# Designing a minibinder against a Striga kinase

The edge of a β-sheet poses a mixed chemical problem: its backbone offers hydrogen bonds in a fixed geometry, while the side chains around it range from oily to charged. The site here is such an edge, on a mitogen-activated protein kinase kinase kinase from Striga.

Target sequence, possibly a single domain of the protein: MAVCAGAYNLLHNHNQLMCGGKQREYWIRGPLLGEGSYGRVYKATLINSSSSLIAVKTSLSETLRKEFEILVHLYDCPHVIRCLGYHTTQEYYEGRLLVSNNLLLEYASGGSLLDRIEKSGGRLPEMEVRAHTKSILRGLRHIHGLGFVHCDLKPENVLLVAENNGNLTAKISDFGLSKERGTVPYVCGTRAYLSPEAKLYGTQEEPSDVWALGCVVLEMLVGPDNAWGGAKEEILALIIGRKMISEDAGDFLKCCFTSDPDRRPTAKSLLLHSFVDDYAKHLFSSANASVEDAEYGFSFHFDFDDDN

Starting minibinder, 71 residues: GVEIIISPEPIVIVEDVGADSDDPEERRRQERQRRENLKEAREELLALADIAEEEGDTDLAQELRDLAKLL

Here is the predicted structure of the unmutated complex.
């Protein structure tokens, strides 16, 4: 293994930390949370010195190993679903030995962002959208910084995980279609979220994830009935013209929907956009009567070096 | 019912409780089933421990008994 020998995200070092060296892992596999071509996901309880809720993604397919290996590289990102381990189980069915692959993941008590949007009547308040967008961008910055492309970002693949304070934090999940930069010549993922370059030229790289993020943010802001049904530039122009979203949100989405992938802003650069800059909002809300949005007083963090 | 899968790296207790549900009556039924399953799992682990001991695998026998205590 090319990973360093310390107590870090290496496949067997991660498992050894979870297993306490030679200790075996124990879990109770409970109700089914979902299923698809990838296999099944179960709610489960990890049994150790303190029991904790987890999710277990299980499949007869070896493709879960690739997803595990990617998640190991991403282990220290607070906005990517945490991987807790990877184990095989062996069962004897009707004279045959079946080997199941099991990917252990942190449990998301808030369900998916898709669930959240649907339960909220189809759209979310802009303050919540800004928070989720920031979290997803932090996840994408980390993913892209390590040379990976997610390739299937959509609300279904953003999970809401409870923090110790009870708040829900958005985390990117489902790396089953993810790849290293520049390594896969064909397009994958969900058709509706595909970027123009994926549809027209069959290229899918980091800028493609930023396009998909734009689709997610738009859907959160205006709901699925208003977010789909045409070219994104046309849809956005209509939404802006009808004043359905803030000026700041509109500008953010224009950035995400830049047609040329080489000119589309990176996740890193988008974290500096006023739509997601919580620090300037926090400082001014404590001192001012202004509305919560990033437009509050807001050049502060963009322009901190500009006192130069 | 429960099933216990003993593998080199994990031991998994598999419950048959169906799909996760947000229907309050179904959730109460599943919770009752989980309590019954836990009792069954403890009993099964102890029975498997006795078998492991008879076969001379005293380490596995003790492991299964310790796991039963955690449930």
């Amino acid at each position: 293994m090319a990973v360093c020998a310390g107590a870090y995200n290496l496949l067997h070092n991660h498992n050894q930390l979870m297993c306490g060296g030679k200790q075996r892992e124990y879990w109770i596999r409970g109700p089914l949370l979902g299923e698809g071509s990838y296999g099944r996901v179960y709610k489960a309880t990890l049994i150790n010195s303190s029991s904790s809720l987890i999710a277990v993604k299980t499949s007869l397919s070896e493709t879960l190993r690739k997803e595990f290996e990617i998640l190991v590289h991403l282990y220290d990102c607070p906005h990517v679903i945490r991987c807790l381990g990877y184990h095989t189980t062996q069962e004897y069915y009707e004279g045959r030995l079946l080997v199941s692959n099991n990917l252990l993941l942190e449990y998301a008590s808030g369900g998916s962002l898709l669930d959240r949007i649907e339960k909220s009547g189809g759209r979310l308040p802009e303050m919540e959208v800004r928070a989720h967008t920031k979290s997803i961008l932090r996840g994408l910055r980390h993913i892209h910084g390590l040379g990976f492309v997610h390739c299937d970002l959509k609300p279904e693949n953003v999970l809401l995980v409870a923090e110790n304070n009870g708040n829900l934090t958005a985390k990117i999940s489902d790396f089953g279609l993810s790849k290293e930069r520049g390594t896969v010549p064909y397009v994958c993922g969900t058709r509706a979220y595909l970027s123009p370059e994926a549809k027209l030229y069959g290229t899918q790289e980091e800028p493609s994830d930023v396009w998909a993020l734009g689709c997610v943010v738009l859907e959160m802001l205006v709901g699925p009935d208003n977010a789909w049904g045409g070219a994104k530039e046309e849809i956005l122009a209509l939404i802006i013209g009808r004043k359905m979203i803030s000026e700041d949100a509109g500008d953010f989405l224009k950035c995400c929907f830049t047609s040329d992938p080489d000119r589309r802003p990176t996740a890193k650069s988008l974290l500096l956009h006023s739509f997601v800059d919580d620090y300037a909002k926090h400082l001014f809300s404590s001192a001012n009567a202004s509305v919560e949005d990033a437009e509050y007083g807001f050049s502060f963090h963009f322009d901190f070096d500009d006192d130069n | 019912g429960v099933e216990i899968i003993i593998s080199p790296e994990p031991i998994v207790i598999v419950e048959d409780v169906g799909a996760d549900s947000d229907d309050p009556e179904e959730r109460r039924r599943q919770e009752r089933q989980r309590r019954e399953n836990l009792k069954e799992a403890r009993e099964e682990l102890l029975a498997l421990a006795d078998i492991a001991e008879e076969e001379g695998d005293t380490d596995l026998a003790q492991e299964l008994r310790d796991l039963a205590k955690l449930l």

All structures and binding effects described here come from computation, not experiment. Each mutant is made from the best design so far and compared with it.

## The second strand and its neighbours

The first mutant combines V12A, in the binder's second strand, with L67F, in its second helix, and comes out far behind in the prediction. In the starting design, Val12 rests against target Trp27, and Leu67 against target Tyr26 and Ile47. The mutant cannot be placed reliably on the target. Alanine may cover too little of the tryptophan, or phenylalanine may crowd the helix contact, but the effects cannot be separated.

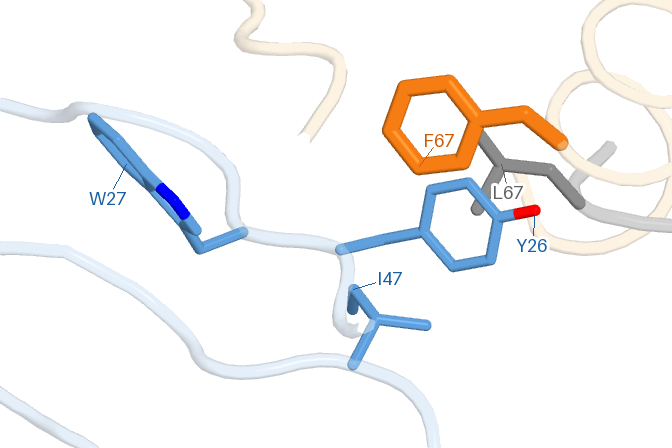
L67F near target Tyr26, Trp27 and Ile47, with the old side chain in gray, the new one in orange and target residues in blue. Here and below, any dashes link polar atoms that lie close in one sampled model; a bond that most other predictions lack is treated as absent in the text.

E15M, at the end of the second strand, comes out about level in the prediction and is not kept. Like glutamate, methionine lies against target Ile28 and pairs its backbone with target Arg29, which suggests that these contacts do not need the charge. Elsewhere, binder Glu9 gains contacts with target His87 and Thr88, while binder Gly18 and Asp20 lose their backbone bonds to target Leu32.

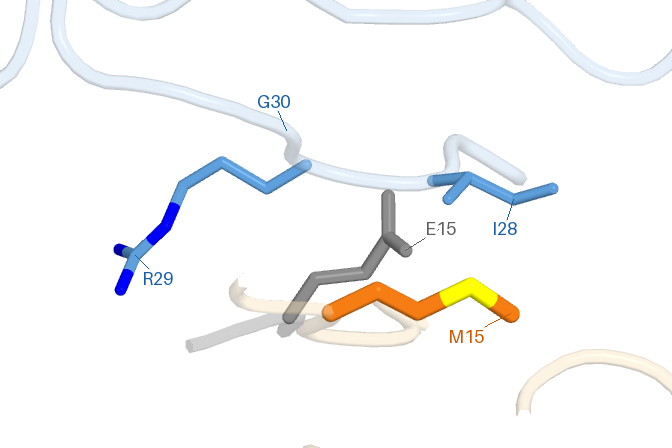
E15M beside target Ile28, Arg29 and Gly30.

With S7V in the first strand and E63W in the second helix, the design falls far behind in the prediction. Binder Ser7 normally hydrogen-bonds to the backbone of target Gln90, and binder Glu63 forms a salt bridge with target Arg24 and a hydrogen bond with Tyr26. Valine lacks the hydroxyl and tryptophan lacks the charge, so either loss could explain why no convincing complex emerges.

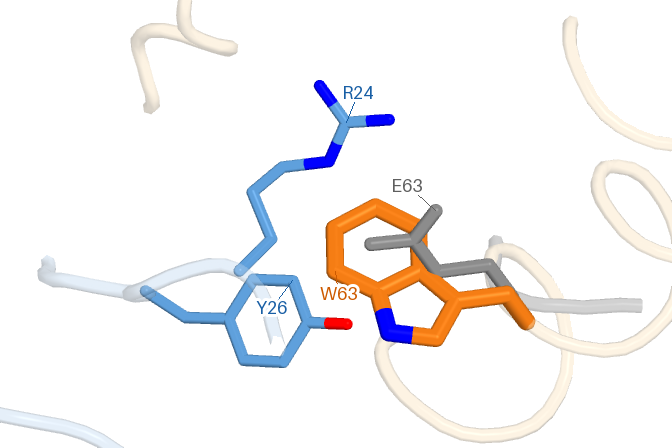
E63W near target Arg24 and Tyr26, with the mutant laid onto the earlier design's pose.

The single mutation V14D, in the second strand, also lands far behind in the prediction. Binder Val14 lies along target Arg29, where an acid might seem a natural partner, yet the mutant has no dependable binding mode. Valine's branched side chain favors a strand and suits the hydrocarbon stem of arginine. Aspartate does both jobs poorly, which probably outweighs any attraction between the charges.

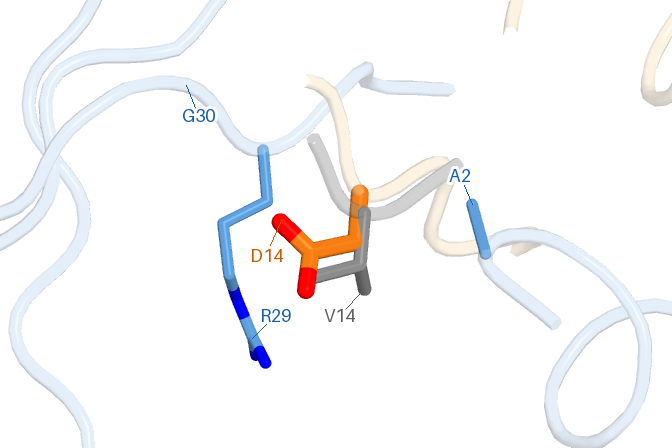
V14D with target Ala2, Arg29 and Gly30.

## The two ends of the paired strand

E9R, in the loop between the binder's strands, and R34T, in its first helix, together come out far behind in the prediction. Binder Glu9 pairs its backbone with target Glu25 and hydrogen-bonds to His87, while binder Arg34 leans on target Pro31. The mutant's placement is too uncertain to read new contacts. A long, positive side chain may fit badly near the histidine, and threonine may fall short of the proline.

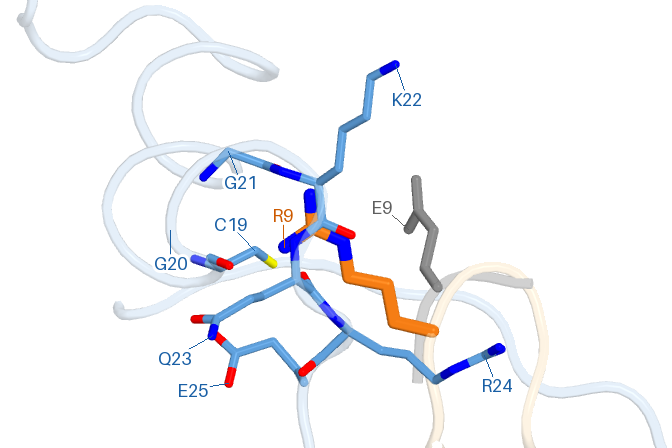
E9R, overlaid on the earlier design's pose, beside the target stretch from Cys19 to Glu25.

The mutant carrying D20F, in the loop after the second strand, and L38I, in the first helix, comes out ahead in the prediction and becomes the best design so far. Binder Asp20 touches target Pro31 and Leu33 and bonds to the Leu32 backbone. Phe20 keeps the backbone bond and the Leu33 contact, and its ring plausibly suits this nonpolar patch better than a carboxylate. Binder residue 38 only grazes target Ile28 in either form, though it could matter within the binder's own fold.

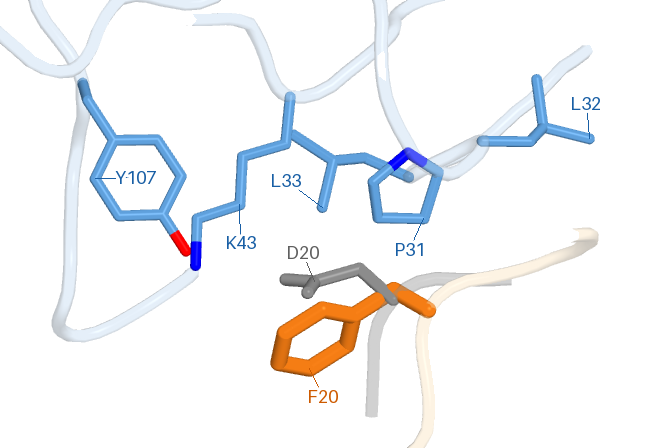
D20F among target Pro31, Leu32, Leu33, Lys43 and Tyr107.

Adding E9D in the loop between the strands and L60F in the second helix puts the design ahead in the prediction, and both mutations are carried forward. Binder Asp9 does what glutamate did, pairing with the backbone of target Glu25 while touching and hydrogen-bonding to His87. Binder residue 60 stays at the fringe of target Arg24. These unchanged contacts do not explain the gain.

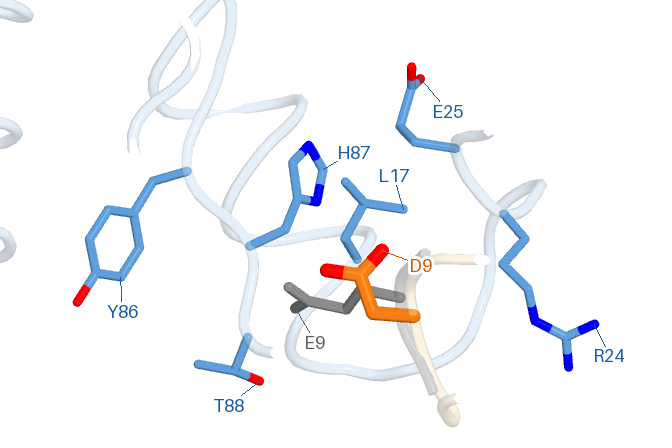
E9D with target Leu17, Glu25, His87 and Thr88.

P10A, at the start of the second strand, comes out ahead in the prediction on its own and is kept. Binder Pro10 contacts target Trp27, His87 and Thr88, whereas alanine reaches only Trp27. However, binder Asp9 now bonds to the backbone of target Thr88, binder Ser7 meets target Thr89, and binder Leu70 meets target Asn48. Removing the proline ring may let the neighbouring backbone settle more comfortably against the target.

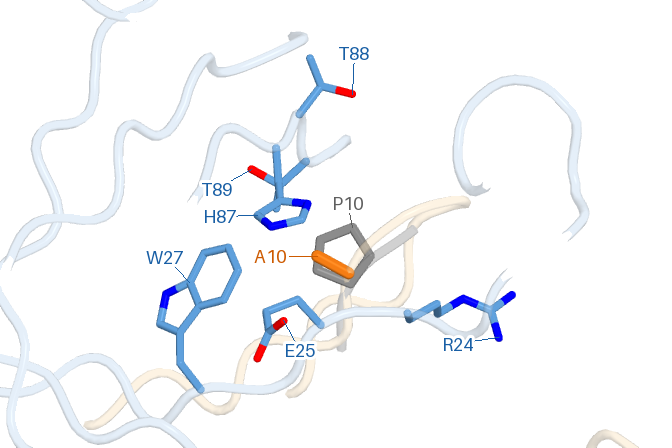
P10A near target Trp27, His87, Thr88 and Thr89.

Combining V12L in the second strand with the loop reversion F20D leaves the mutant behind in the prediction. Binder Leu12 keeps target Trp27 and also reaches Arg29, but binder Ala10 loses its own contact with Trp27. Asp20 meets target Pro31, Leu32 and Leu33, just as Phe20 does in the best design so far. The result fits a preference for a nonpolar residue at binder position 20, although the bulkier leucine could also be responsible.

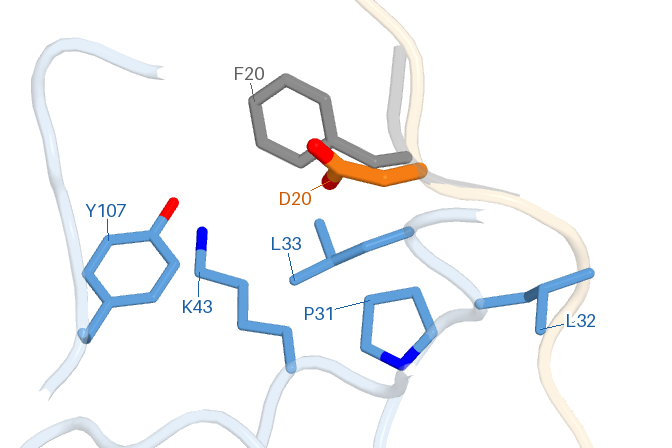
F20D beside target Pro31, Leu32, Leu33, Lys43 and Tyr107.

## The surface around target Arg24 and Tyr26

I11A in the second strand and L70V in the second helix come out behind in the prediction. Binder Ile11 lies against target Arg24 and Tyr26 while its backbone pairs with Glu25 and Trp27. Alanine preserves the pairing and the tyrosine contact but gives up Arg24. Binder Leu70 touches target Ile47 and Asn48, whereas valine only brushes Ile47. Both mutations remove nonpolar surface from the interface, a likely reason for the setback.

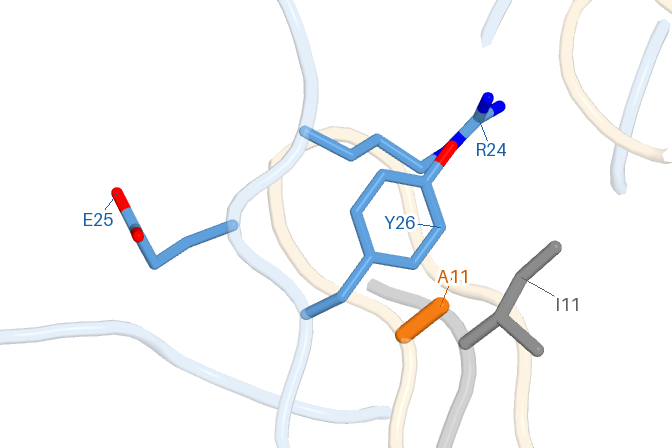
I11A with target Arg24, Glu25 and Tyr26.

The prediction puts P8D, in the loop between the strands, together with L67Q, in the second helix, far behind. Binder Pro8 rests on target Gln90, while Asp8 instead makes a backbone hydrogen bond to target Arg24, and binder Asp9 loses its bond to target Thr88. Binder Gln67 retains target Tyr26 but loses Ile47. A looser turn or a polar amide in a hydrophobic patch could each be costly, and new helix contacts with target Arg24 and Tyr26 do not compensate.

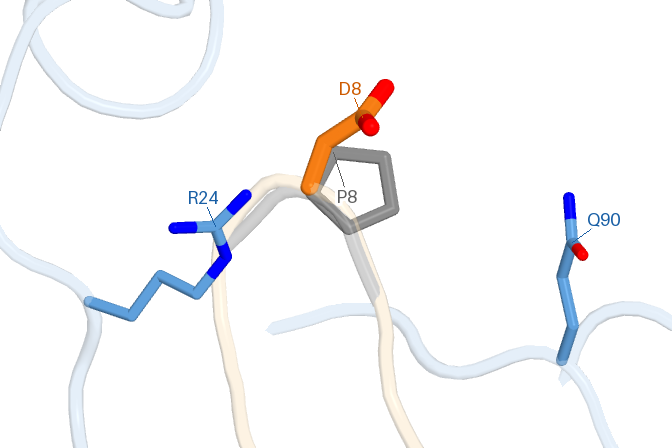
P8D near target Arg24 and Gln90.

A mutant with I11H and E15F, both in the second strand, comes out far behind in the prediction. The original residues cover target Arg24 and Tyr26 (from Ile11) and target Ile28 (from Glu15), and both take part in backbone pairing. No trustworthy complex is obtained for the mutant. Flat, polar histidine may be a poor substitute for isoleucine, and a rigid ring may not fit where flexible glutamate and methionine do.

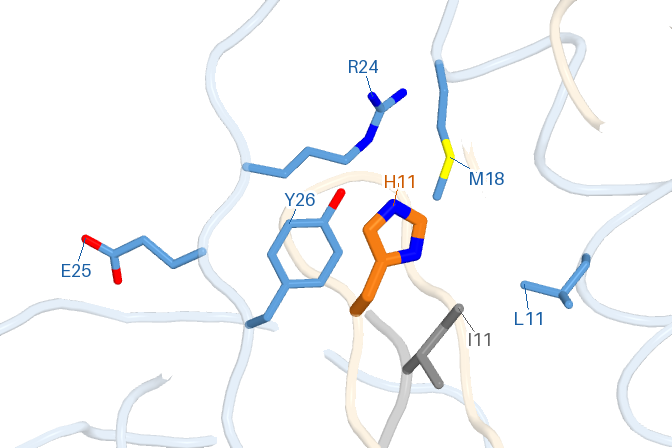
I11H among target Leu11, Met18, Arg24, Glu25 and Tyr26.

## The turn by target His87 and the adjoining sheet edge

D9Y in the turn between the strands, paired with V12A in the second strand, falls far behind in the prediction. Binder Tyr9 keeps the backbone bond to target Glu25 but leaves His87 and Thr88 for Leu17 and Met18. Binder Ile5, Ser7 and Pro8 also lose contacts around target Gln90 and Glu91, suggesting that the large ring shifts the turn. Binder Ala12 still touches target Trp27, but V12A also appears in the first mutant and may share the blame.

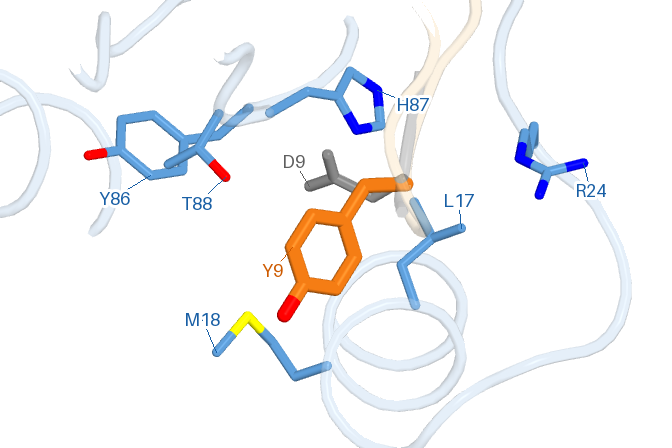
D9Y with target Leu17, Met18, His87 and Thr88.

With D9T in the turn and A19F in the loop after the second strand, the prediction is roughly a tie, and neither mutation is kept. Binder Thr9 holds the backbone of target Glu25 and hydrogen-bonds to His87 in place of Thr88. Binder Phe19 settles against target Leu32, which alanine hardly reaches, while binder Ser7 and Pro8 lose target Gln90. A small, neutral polar residue may suffice at position 9, unless the added phenylalanine masks a loss.

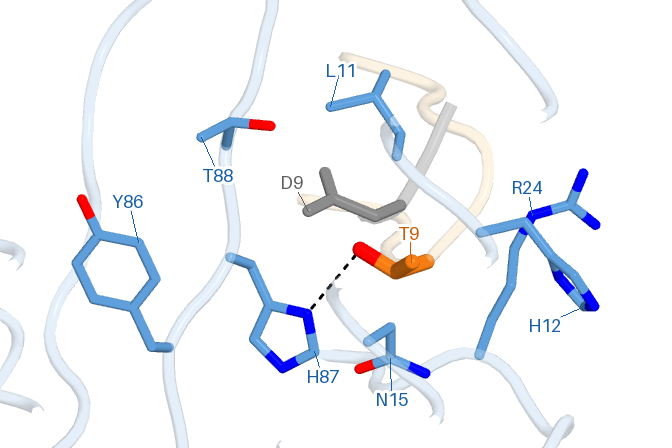
D9T near target Arg24, Tyr86, His87 and Thr88.

I11P and I13V, both within the second strand, come out far behind in the prediction. The two isoleucines pair their backbones with target Glu25, Trp27 and Arg29, and binder Ile13 also covers target Ile28. The mutant finds no well-defined position on the target. Proline has no amide hydrogen to donate and would be expected to interrupt the pairing, though the shorter valine may contribute too.

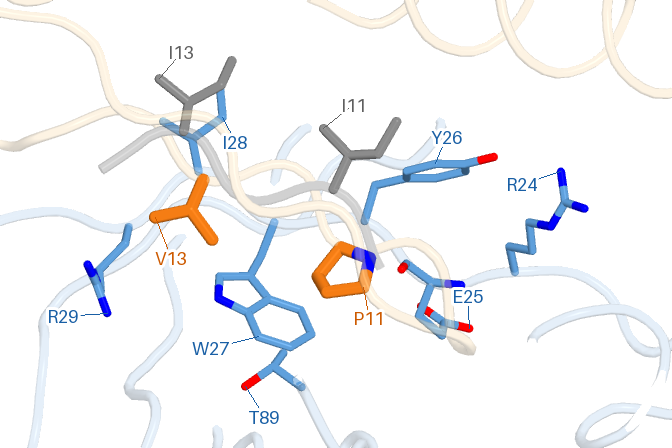
I11P and I13V along the target strand from Arg24 to Arg29, with target Thr89.

## What the interface asks of a binder

The best design overall is the one reached with P10A, and it carries E9D, P10A, D20F, L38I and L60F. It comes out far ahead of the starting design in the prediction, with a confidently modelled interface.

Final sequence: GVEIIISPDAIVIVEDVGAFSDDPEERRRQERQRRENIKEAREELLALADIAEEEGDTDFAQELRDLAKLL

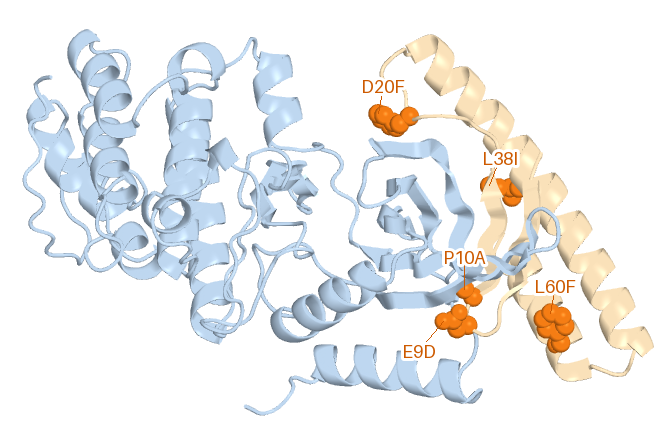
The whole final complex, with the target in pale blue, the binder in pale orange and side chains that differ from the start as orange spheres.

The predictions favor a binder that extends the target's sheet, with the backbones of binder residues 9, 11, 13 and 15 paired to target Glu25, Trp27 and Arg29. Branched, nonpolar side chains suit binder positions 11 to 14, and position 15 accepts glutamate or methionine. The clearest preferences, each from a single mutation, are alanine over proline at position 10 and valine over aspartate at 14.

The remaining preferences rest on paired mutations and are less certain. On the binder, they point to serine at 7, proline at 8, a short polar residue at 9 and phenylalanine at 20. In the second helix, the predictions favor Glu63 opposite target Arg24, and leucines at 67 and 70 against target Ile47. They argue against bulky residues at binder position 9, against alanine, histidine or proline at 11, and against swapping a nonpolar strand residue for a charged one merely because an opposite charge lies nearby.